# A helical minibinder against a phosphoglycerate mutase-like protein

The starting design was a 63-residue minibinder that laid two helices against a phosphoglycerate mutase-like protein from Leotiomycetes. Every structure here was computed, and every outcome came from scoring a modelled interface rather than from measurement.

Target sequence: MPPTIILIRHAEALHNISNKFFSLFADAQKSNHPSQDYTIRDPPLTELGKQTQCAALSESLQTFPLSQDIGLIVVSPMTRALQTADNSLGWLMNQGVPAIPQAEWQENTVNSIDIGRPVAELEKEFPQFDWTQIDPVFPAKEGLYEFSQKALTKRGVVARIWLHERKEKVIAVISHDGFMRVGICQRKFGNADYRVFDFEENGLGLVEWKSTEEKGGGLGTSPKGHFGWLPNDFKYMPKNIATTTETNYESTTVLGV

Starting binder: DDDDDDDDDDEEILRMLEKMIVMAMIMIFMLLEAGDPGNPELIAELIEILPELMIEYAAVRAR

Co-folded model of the target and the binder:
């Protein structure tokens, strides 16, 4: 039987509070205020994210019915996801549960906030994770990791196949709202909230447990309902994948910045 | 080198947080001065986010 999957969104990071603030400002003006993007590469968690949100997540997962069956942690190699694992799942890692970063679980876009750091830097900062299996293409947004609907759909299939073939009873995965929605489960997540899924019989589709679906996530902070691709998912996609596959230089080299 | 890069990143974060803190304070003041009965929810949300911004500012500055 394939594993039960706990999908977790990283806790609040600096870009999340920035977006929240400017959304309030735009609402006050009843206008489309231009986005002010404070483009810190691979932003870390806020103090609220580290302390309050990760504590609530940790407490909920420790009382989760299958908490003793969690045999693997899979984590996006983005700093905010690694920090969420550290601050919320340390009790599992201290029990000897392996924690592995996977490039397949990174966020979608080529904006600075979604571009990761070199593995050598991350491994030095987060030596507790097993970096030996990470795709060496990371952090490049190339091939499987390019910012396109086709690549993101394929990446979601690749990630689910990998999980489906695992032998652990329960796997915890820490990833991002955008990727999990479009590539994995068609759900939205609150920061540091989680949802629990089983694989469908004879397939790669995920069936959410009623306990998290009806509550709006395990912590109850996640929007209810099913969400696919949204108009904003395409906002920063390159308008044209230029015909640079033969030239391999500037604006015509496509996604993979 | 690396130390300089870290200091530059922290300074950018502090400037971003300071801007948002100042903007929030000004917005709260203007909404209260206007006496607009239609904005109590917006004022409440700005009052809620302001302490979080200040906590984050203090944490980055202490690094």
């Amino acid at each position: 039987m394939p594993p039960t999957i706990i999908l977790i969104r990283h806790a609040e990071a600096l870009h999340n509070i920035s977006n929240k603030f400017f959304s309030l400002f735009a609402d006050a003006q009843k206008s489309n205020h231009p986005s002010q993007d404070y483009t810190i590469r691979d932003p870390p968690l806020t103090e609220l994210g580290k302390q309050t949100q990760c504590a609530a997540l940790s407490e909920s997962l420790q009382t989760f019915p299958l908490s003793q069956d969690i045999g693997l942690i899979v984590v996006s190699p983005m700093t905010r996801a690694l920090q969420t694992a550290d601050n919320s799942l340390g009790w599992l890692m201290n029990q000897g549960v392996p924690a592995i970063p996977q490039a397949e679980w990174q966020e979608n876009t080529v904006n600075s906030i979604d571009i990761g750091r070199p593995v050598a830097e991350l491994e030095k900062e987060f030596p507790q994770f097993d970096w030996t299996q990470i795709d060496p293409v990371f952090p490049a947004k190339e091939g499987l990791y390019e910012f396109s609907q086709k690549a993101l759909t394929k990446r979601g299939v690749v990630a689910r196949i990998w999980l489906h073939e695992r032998k652990e009873k329960v796997i915890a995965v820490i990833s991002h709202d955008g990727f999990m929605r479009v590539g994995i489960c068609q759900r939205k997540f609150g920061n540091a909230d989680y949802r629990v899924f089983d694989f469908e019989e004879n397939g790669l589709g995920l069936v959410e447990w009623k306990s998290t679906e009806e509550k709006g996530g395990g912590l109850g902070t996640s929007p209810k309902g099913h969400f696919g691709w949204l108009p904003n998912d395409f906002k920063y996609m390159p308008k044209n994948i230029a015909t640079t596959t033969e030239t391999n230089y500037e604006s015509t080299t496509v996604l993979g910045v | 080198d690396d130390d300089d890069d870290d200091d530059d990143d922290d300074e950018e974060i502090l400037r971003m947080l300071e801007k948002m803190i100042v903007m929030a304070m000004i917005m709260i003041f203007m909404l209260l001065e206007a006496g607009d009965p239609g904005n109590p929810e917006l004022i409440a949300e700005l009052i809620e986010i302001l302490p979080e911004l200040m906590i984050e500012y203090a944490a980055v500055r202490a690094r």

On the binder's first helix, Ile13 and Met16 met target Ile40, while Met20, Met23 and Met27 covered an aromatic patch formed by target Phe21, Phe22 and Phe25. The second helix ran from target Ala28 and Leu24, past Ile17, to Thr46 and Glu47.

## The second helix and the aromatic patch

Trial 1 put lysine in place of Leu46 and arginine in place of Glu56, and predicted affinity decreased sharply. Leu46 had rested on target Leu24, while Glu56 had touched target Leu14 and Thr46 and hydrogen-bonded to the Glu47 backbone. Arginine might seem a better neighbour for Glu47, but its side chain cannot accept a hydrogen bond as glutamate can. The variant had no reliable pose, and either substitution could have been responsible.

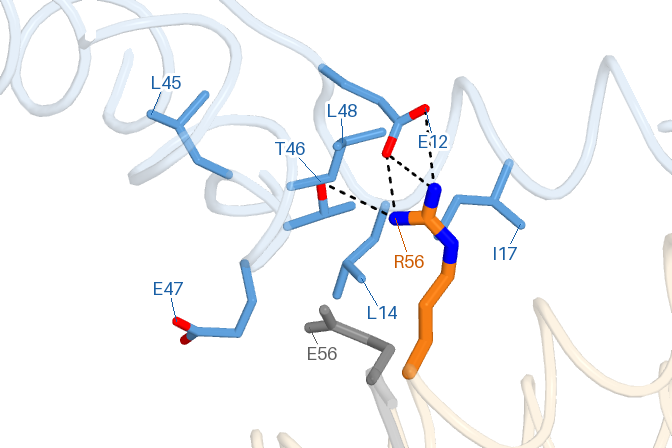
Arginine (new, orange) in place of binder Glu56 (old, gray), with target residues including Leu14, Thr46 and Glu47 in blue. Dashes in these pictures mark polar contacts in a single prediction; some don't hold up in repeat predictions, and the text doesn't count them.

With isoleucine in place of Met23 and serine in place of Glu52, trial 2 was inferior by the score. Met23 had reached all three phenylalanines of the target patch, and Glu52 had lain against target Ile17 and Leu48. Shorter side chains may have lost that reach, though the new placement was uncertain.

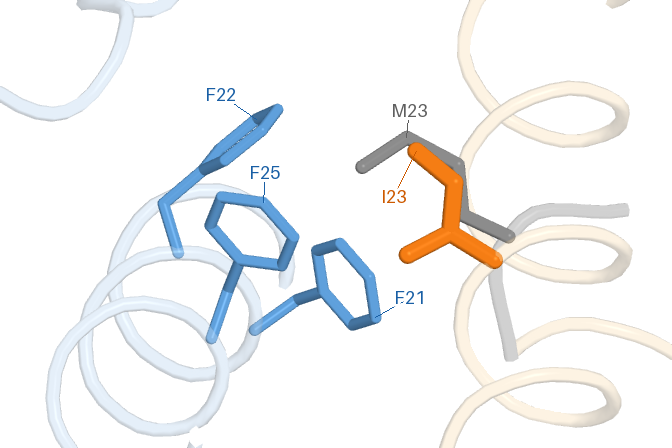
Isoleucine in place of binder Met23, beside target Phe21, Phe22 and Phe25.

Phenylalanine in place of Glu52, alone in trial 3, was predicted to diminish binding. It removed a negative charge near target Glu12, yet no dependable pose emerged. Perhaps the rigid ring fitted poorly beside target Ile17 and Leu48.

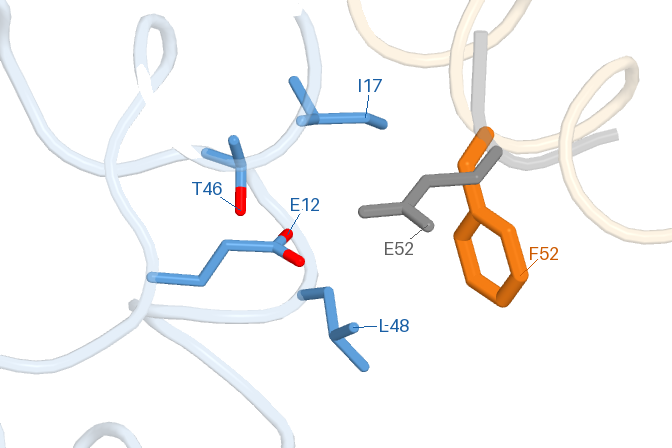
Phenylalanine in place of binder Glu52, near target Glu12, Ile17 and Leu48.

## Both helices around target Leu14 and Ile17

In trial 4, tyrosine in place of Met16 and aspartate in place of Ile49 decreased predicted affinity. Tyrosine kept target Tyr38 and Ile40 and added Leu14 and Thr39. Aspartate retained target Ile17 and formed a salt bridge with Lys20, but gave up Phe21. The binder also shifted, trading other contacts. Burying a charge in hydrophobic surroundings may have cost more than the bridge returned.

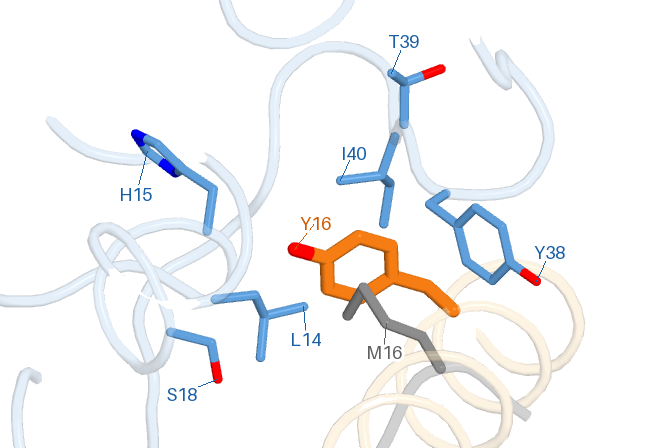
Tyrosine in place of binder Met16, with target Leu14, Tyr38, Thr39 and Ile40.

Trial 5 combined phenylalanine in place of Ala24 with serine in place of Glu56 and was far inferior by the score. Ala24 had only grazed target Phe21, and Glu56 had bonded to the target backbone. The ring may have crowded the interface, or serine may have fallen short of that bond; the model was too uncertain to tell.

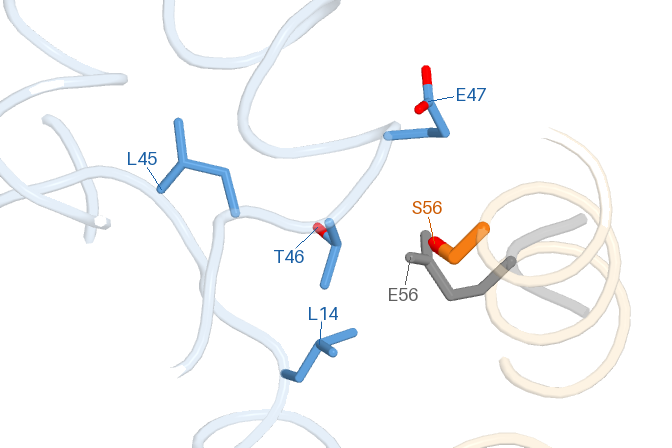
Serine in place of binder Glu56, near target Leu14, Thr46 and Glu47.

Arginine in place of Lys19 and alanine in place of Met20 were predicted to diminish binding in trial 6. Lys19 had hydrogen-bonded to target Gln36, and Met20 had spanned target Ser18, Phe21 and Phe22. No clear pose remained, but alanine probably could not fill the methionine's space.

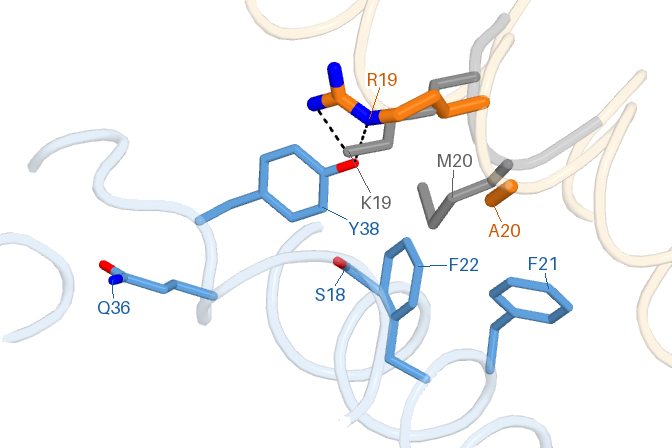
Alanine in place of binder Met20 and arginine in place of Lys19, with target Ser18, Phe21, Phe22 and Gln36.

## The acidic end of the second helix

Trial 7 tested methionine in place of Glu52, and predicted affinity decreased. A flexible hydrophobic chain looked suited to target Ile17 and Leu48, yet the binder could not be placed with confidence. Ring rigidity alone therefore could not account for this position, and the contacts did not explain its preference for glutamate.

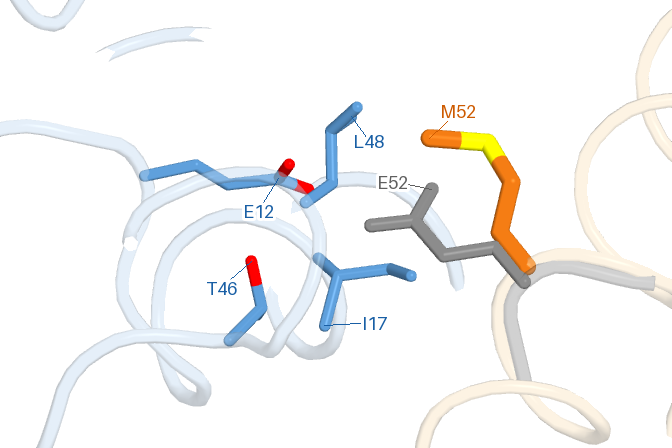
Methionine in place of binder Glu52, beside target Glu12, Ile17 and Leu48.

In trial 8, aspartate in place of binder Glu12 and lysine in place of Glu56 were predicted to diminish binding greatly. Binder Glu12 had merely brushed target Ile40, which made the loss of Glu56's backbone hydrogen bond the likelier cause. However, the pose was unreliable and the substitutions were not separated.

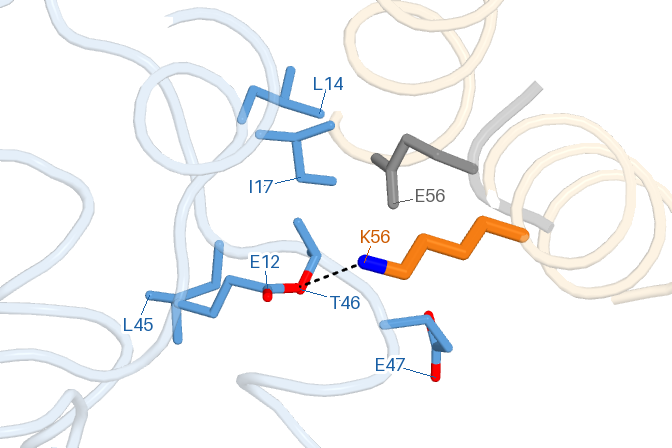
Lysine in place of binder Glu56, near target Leu14, Thr46 and Glu47.

Aspartate in place of Glu56, alone in trial 9, increased predicted affinity, and this variant replaced the starting design as the current lead. The shorter acid kept target Leu14, Thr46 and the Glu47 backbone bond, while binder Ile55 gained contact with Glu47. A carboxylate was apparently worth having despite the neighbouring negative charge, and shortening it may have let the helix sit closer.

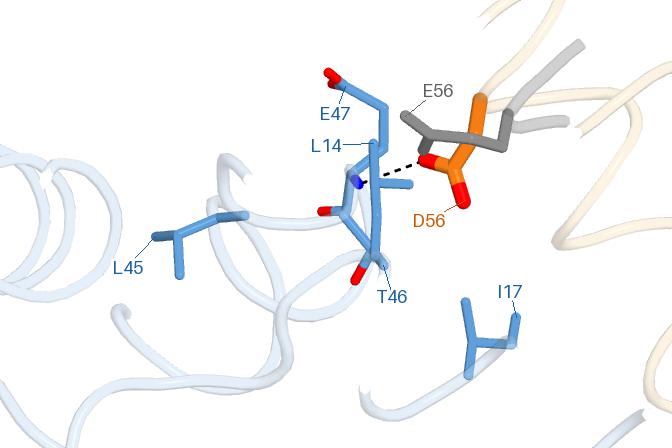
Aspartate in place of binder Glu56, with target Leu14, Thr46 and Glu47.

## Along target Phe21, Leu24 and Ala28

Trial 10 put phenylalanine in place of Met16 and tyrosine in place of Glu45, and was inferior to the current lead by the score. Phenylalanine added target Leu14 and Ser18. Tyrosine kept target Leu24, added Lys20 and Phe21, and hydrogen-bonded to the Ile17 backbone. However, binder Ile13 lost target Leu14 and binder Met23 lost target Phe25, so the rings may have gained their contacts at the expense of existing packing.

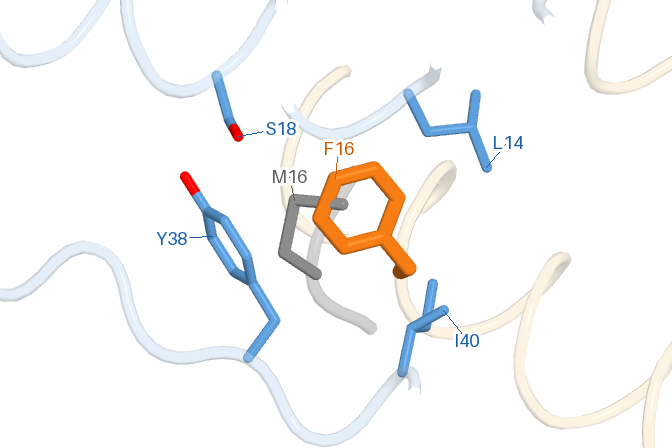
Phenylalanine in place of binder Met16, among target Leu14, Ser18, Tyr38 and Ile40.

With glutamine in place of Leu17 and isoleucine in place of Leu42, predicted affinity decreased in trial 11. Position 17 hardly reached target Leu14 either way, while position 42 kept target Asp27 and Ala28 but lost Leu24. Despite gains elsewhere, binder Met23 lost target Phe22 and binder Ile49 lost target Phe21, suggesting a poorer fit over the aromatic patch.

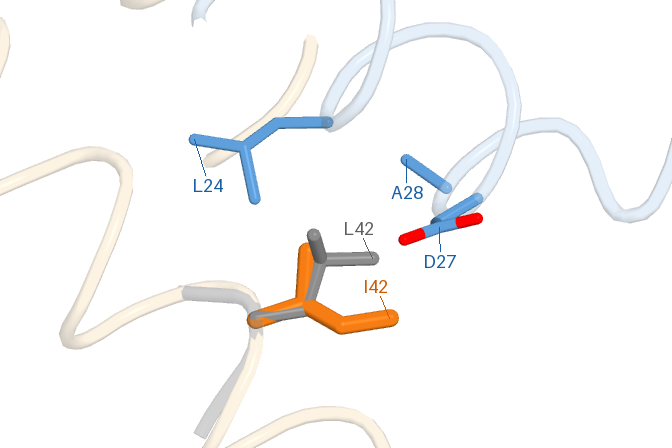
Isoleucine in place of binder Leu42, beside target Leu24, Asp27 and Ala28.

Trial 12, with alanine in place of Met27 and methionine in place of Leu53, was predicted to boost binding greatly, and both joined Asp56 in the current lead. Alanine kept target Phe25 but released Ala28, while methionine kept target Ile17 and extended to Phe21. Binder Leu31 now met target Ala28, binder Leu46 reached Phe21, and binder Asp36 formed a salt bridge with target Lys30, although binder Leu42 left Leu24 and Ala28. Less bulk on one helix and more reach on the other may have improved the seating, but neither substitution was tested alone.

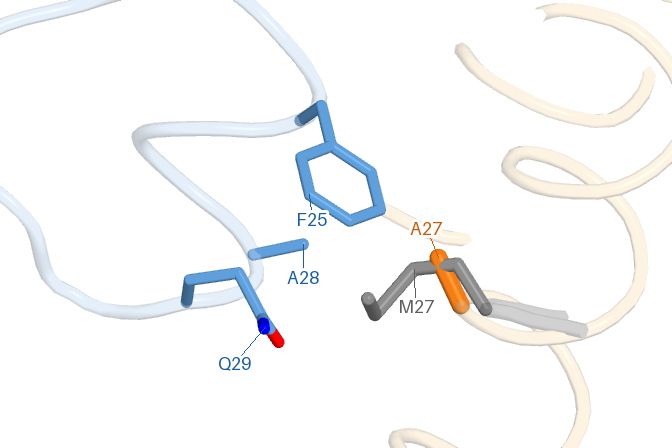
Alanine in place of binder Met27, near target Phe25, Ala28 and Gln29.

## The acidic N-terminus and the first helix

Glycine in place of Asp2 and glutamine in place of Asp6 left predicted affinity essentially unchanged in trial 13, and neither was kept. Position 2 had no lasting target contact. Glutamine removed a negative charge near target Glu121, but binder Asp5 moved close instead, possibly cancelling any relief.

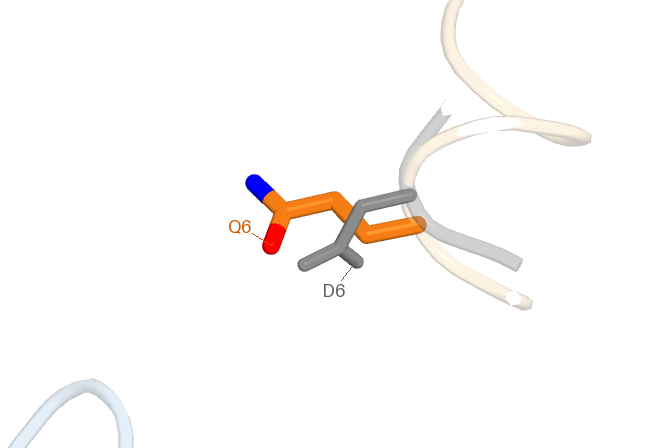
Glutamine in place of binder Asp6, with no target residue near enough to draw.

Trial 14 used glutamine in place of Met20 and alanine in place of Phe29 and was about level by the score, so the current lead stood. Glutamine preserved the contacts with target Ser18, Phe21 and Phe22 and added a hydrogen bond to Ser18. Packing lost at binder Met16 and Met53 may have offset that bond. Position 29 stayed off the interface.

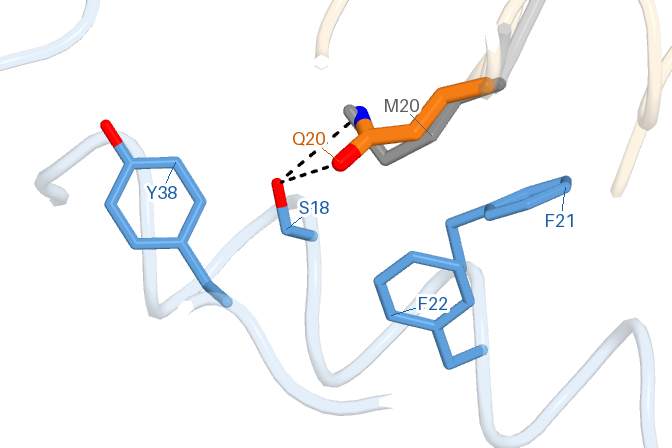
Glutamine in place of binder Met20, with target Ser18, Phe21 and Phe22.

In trial 15, arginine in place of Asp9 and serine in place of Glu52 decreased predicted affinity. Arginine exchanged a salt bridge with target Arg41 for hydrogen bonds to the backbone of target Arg41 and Asp42, and lay against the similarly charged Arg117. Serine lost target Leu48 and scarcely reached Ile17. Either change could have hurt.

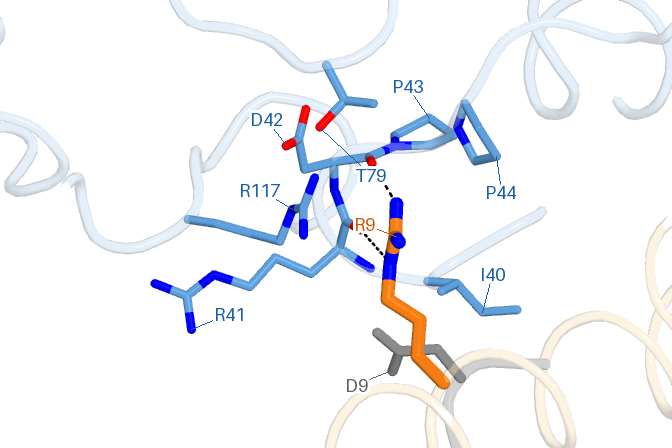
Arginine in place of binder Asp9, near target Arg41, Asp42 and Arg117.

Glutamine in place of Leu31, alone in trial 16, was far inferior by the score. Leucine had sat against target Ala28, whereas glutamine only skimmed it. Binder Leu42 returned to target Leu24 and Ala28, and the bridge from binder Asp36 to target Lys30 disappeared. This small hydrophobic contact seemed to support the arrangement gained in trial 12.

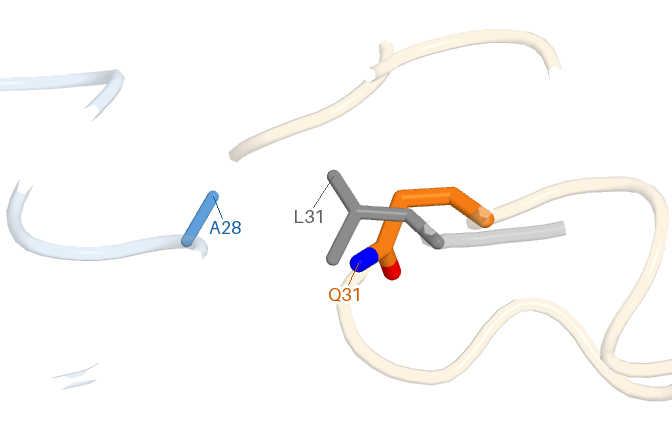
Glutamine in place of binder Leu31, beside target Ala28.

## The whole interface

The best design came from trial 12. It carried Ala27, Met53 and Asp56, had a confidently modelled interface, and was far superior to the start by the score.

Final binder: DDDDDDDDDDEEILRMLEKMIVMAMIAIFMLLEAGDPGNPELIAELIEILPEMMIDYAAVRAR

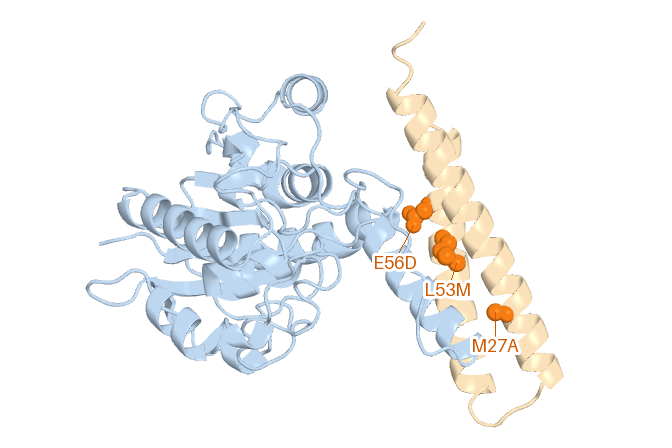
The final complex, with the target pale blue, the binder pale orange and the side chains changed from the start as orange spheres.

The predictions favored a largely aliphatic binder face over target Ile17, Phe21, Phe22, Leu24 and Phe25, supplied by Met20, Met23, Leu46, Ile49 and the pairing of small Ala27 with flexible Met53. Binder position 20 appeared to need length more than hydrophobicity, since glutamine was tolerated, whereas position 31 wanted hydrophobic leucine against target Ala28. Around that face they favored acids on the binder: aspartate at 56 for the target Glu47 backbone, glutamate at 52, and Asp9 and Asp36 opposite target Arg41 and Lys30.

The clearest things to avoid were glutamine at binder position 31 and phenylalanine or methionine at 52. Aromatics at 16, charges at 46 or 49, and basic residues or serine at 56 were also disfavored, though only tested in pairs. Neither adding contacts nor removing an apparent charge repulsion reliably increased predicted affinity.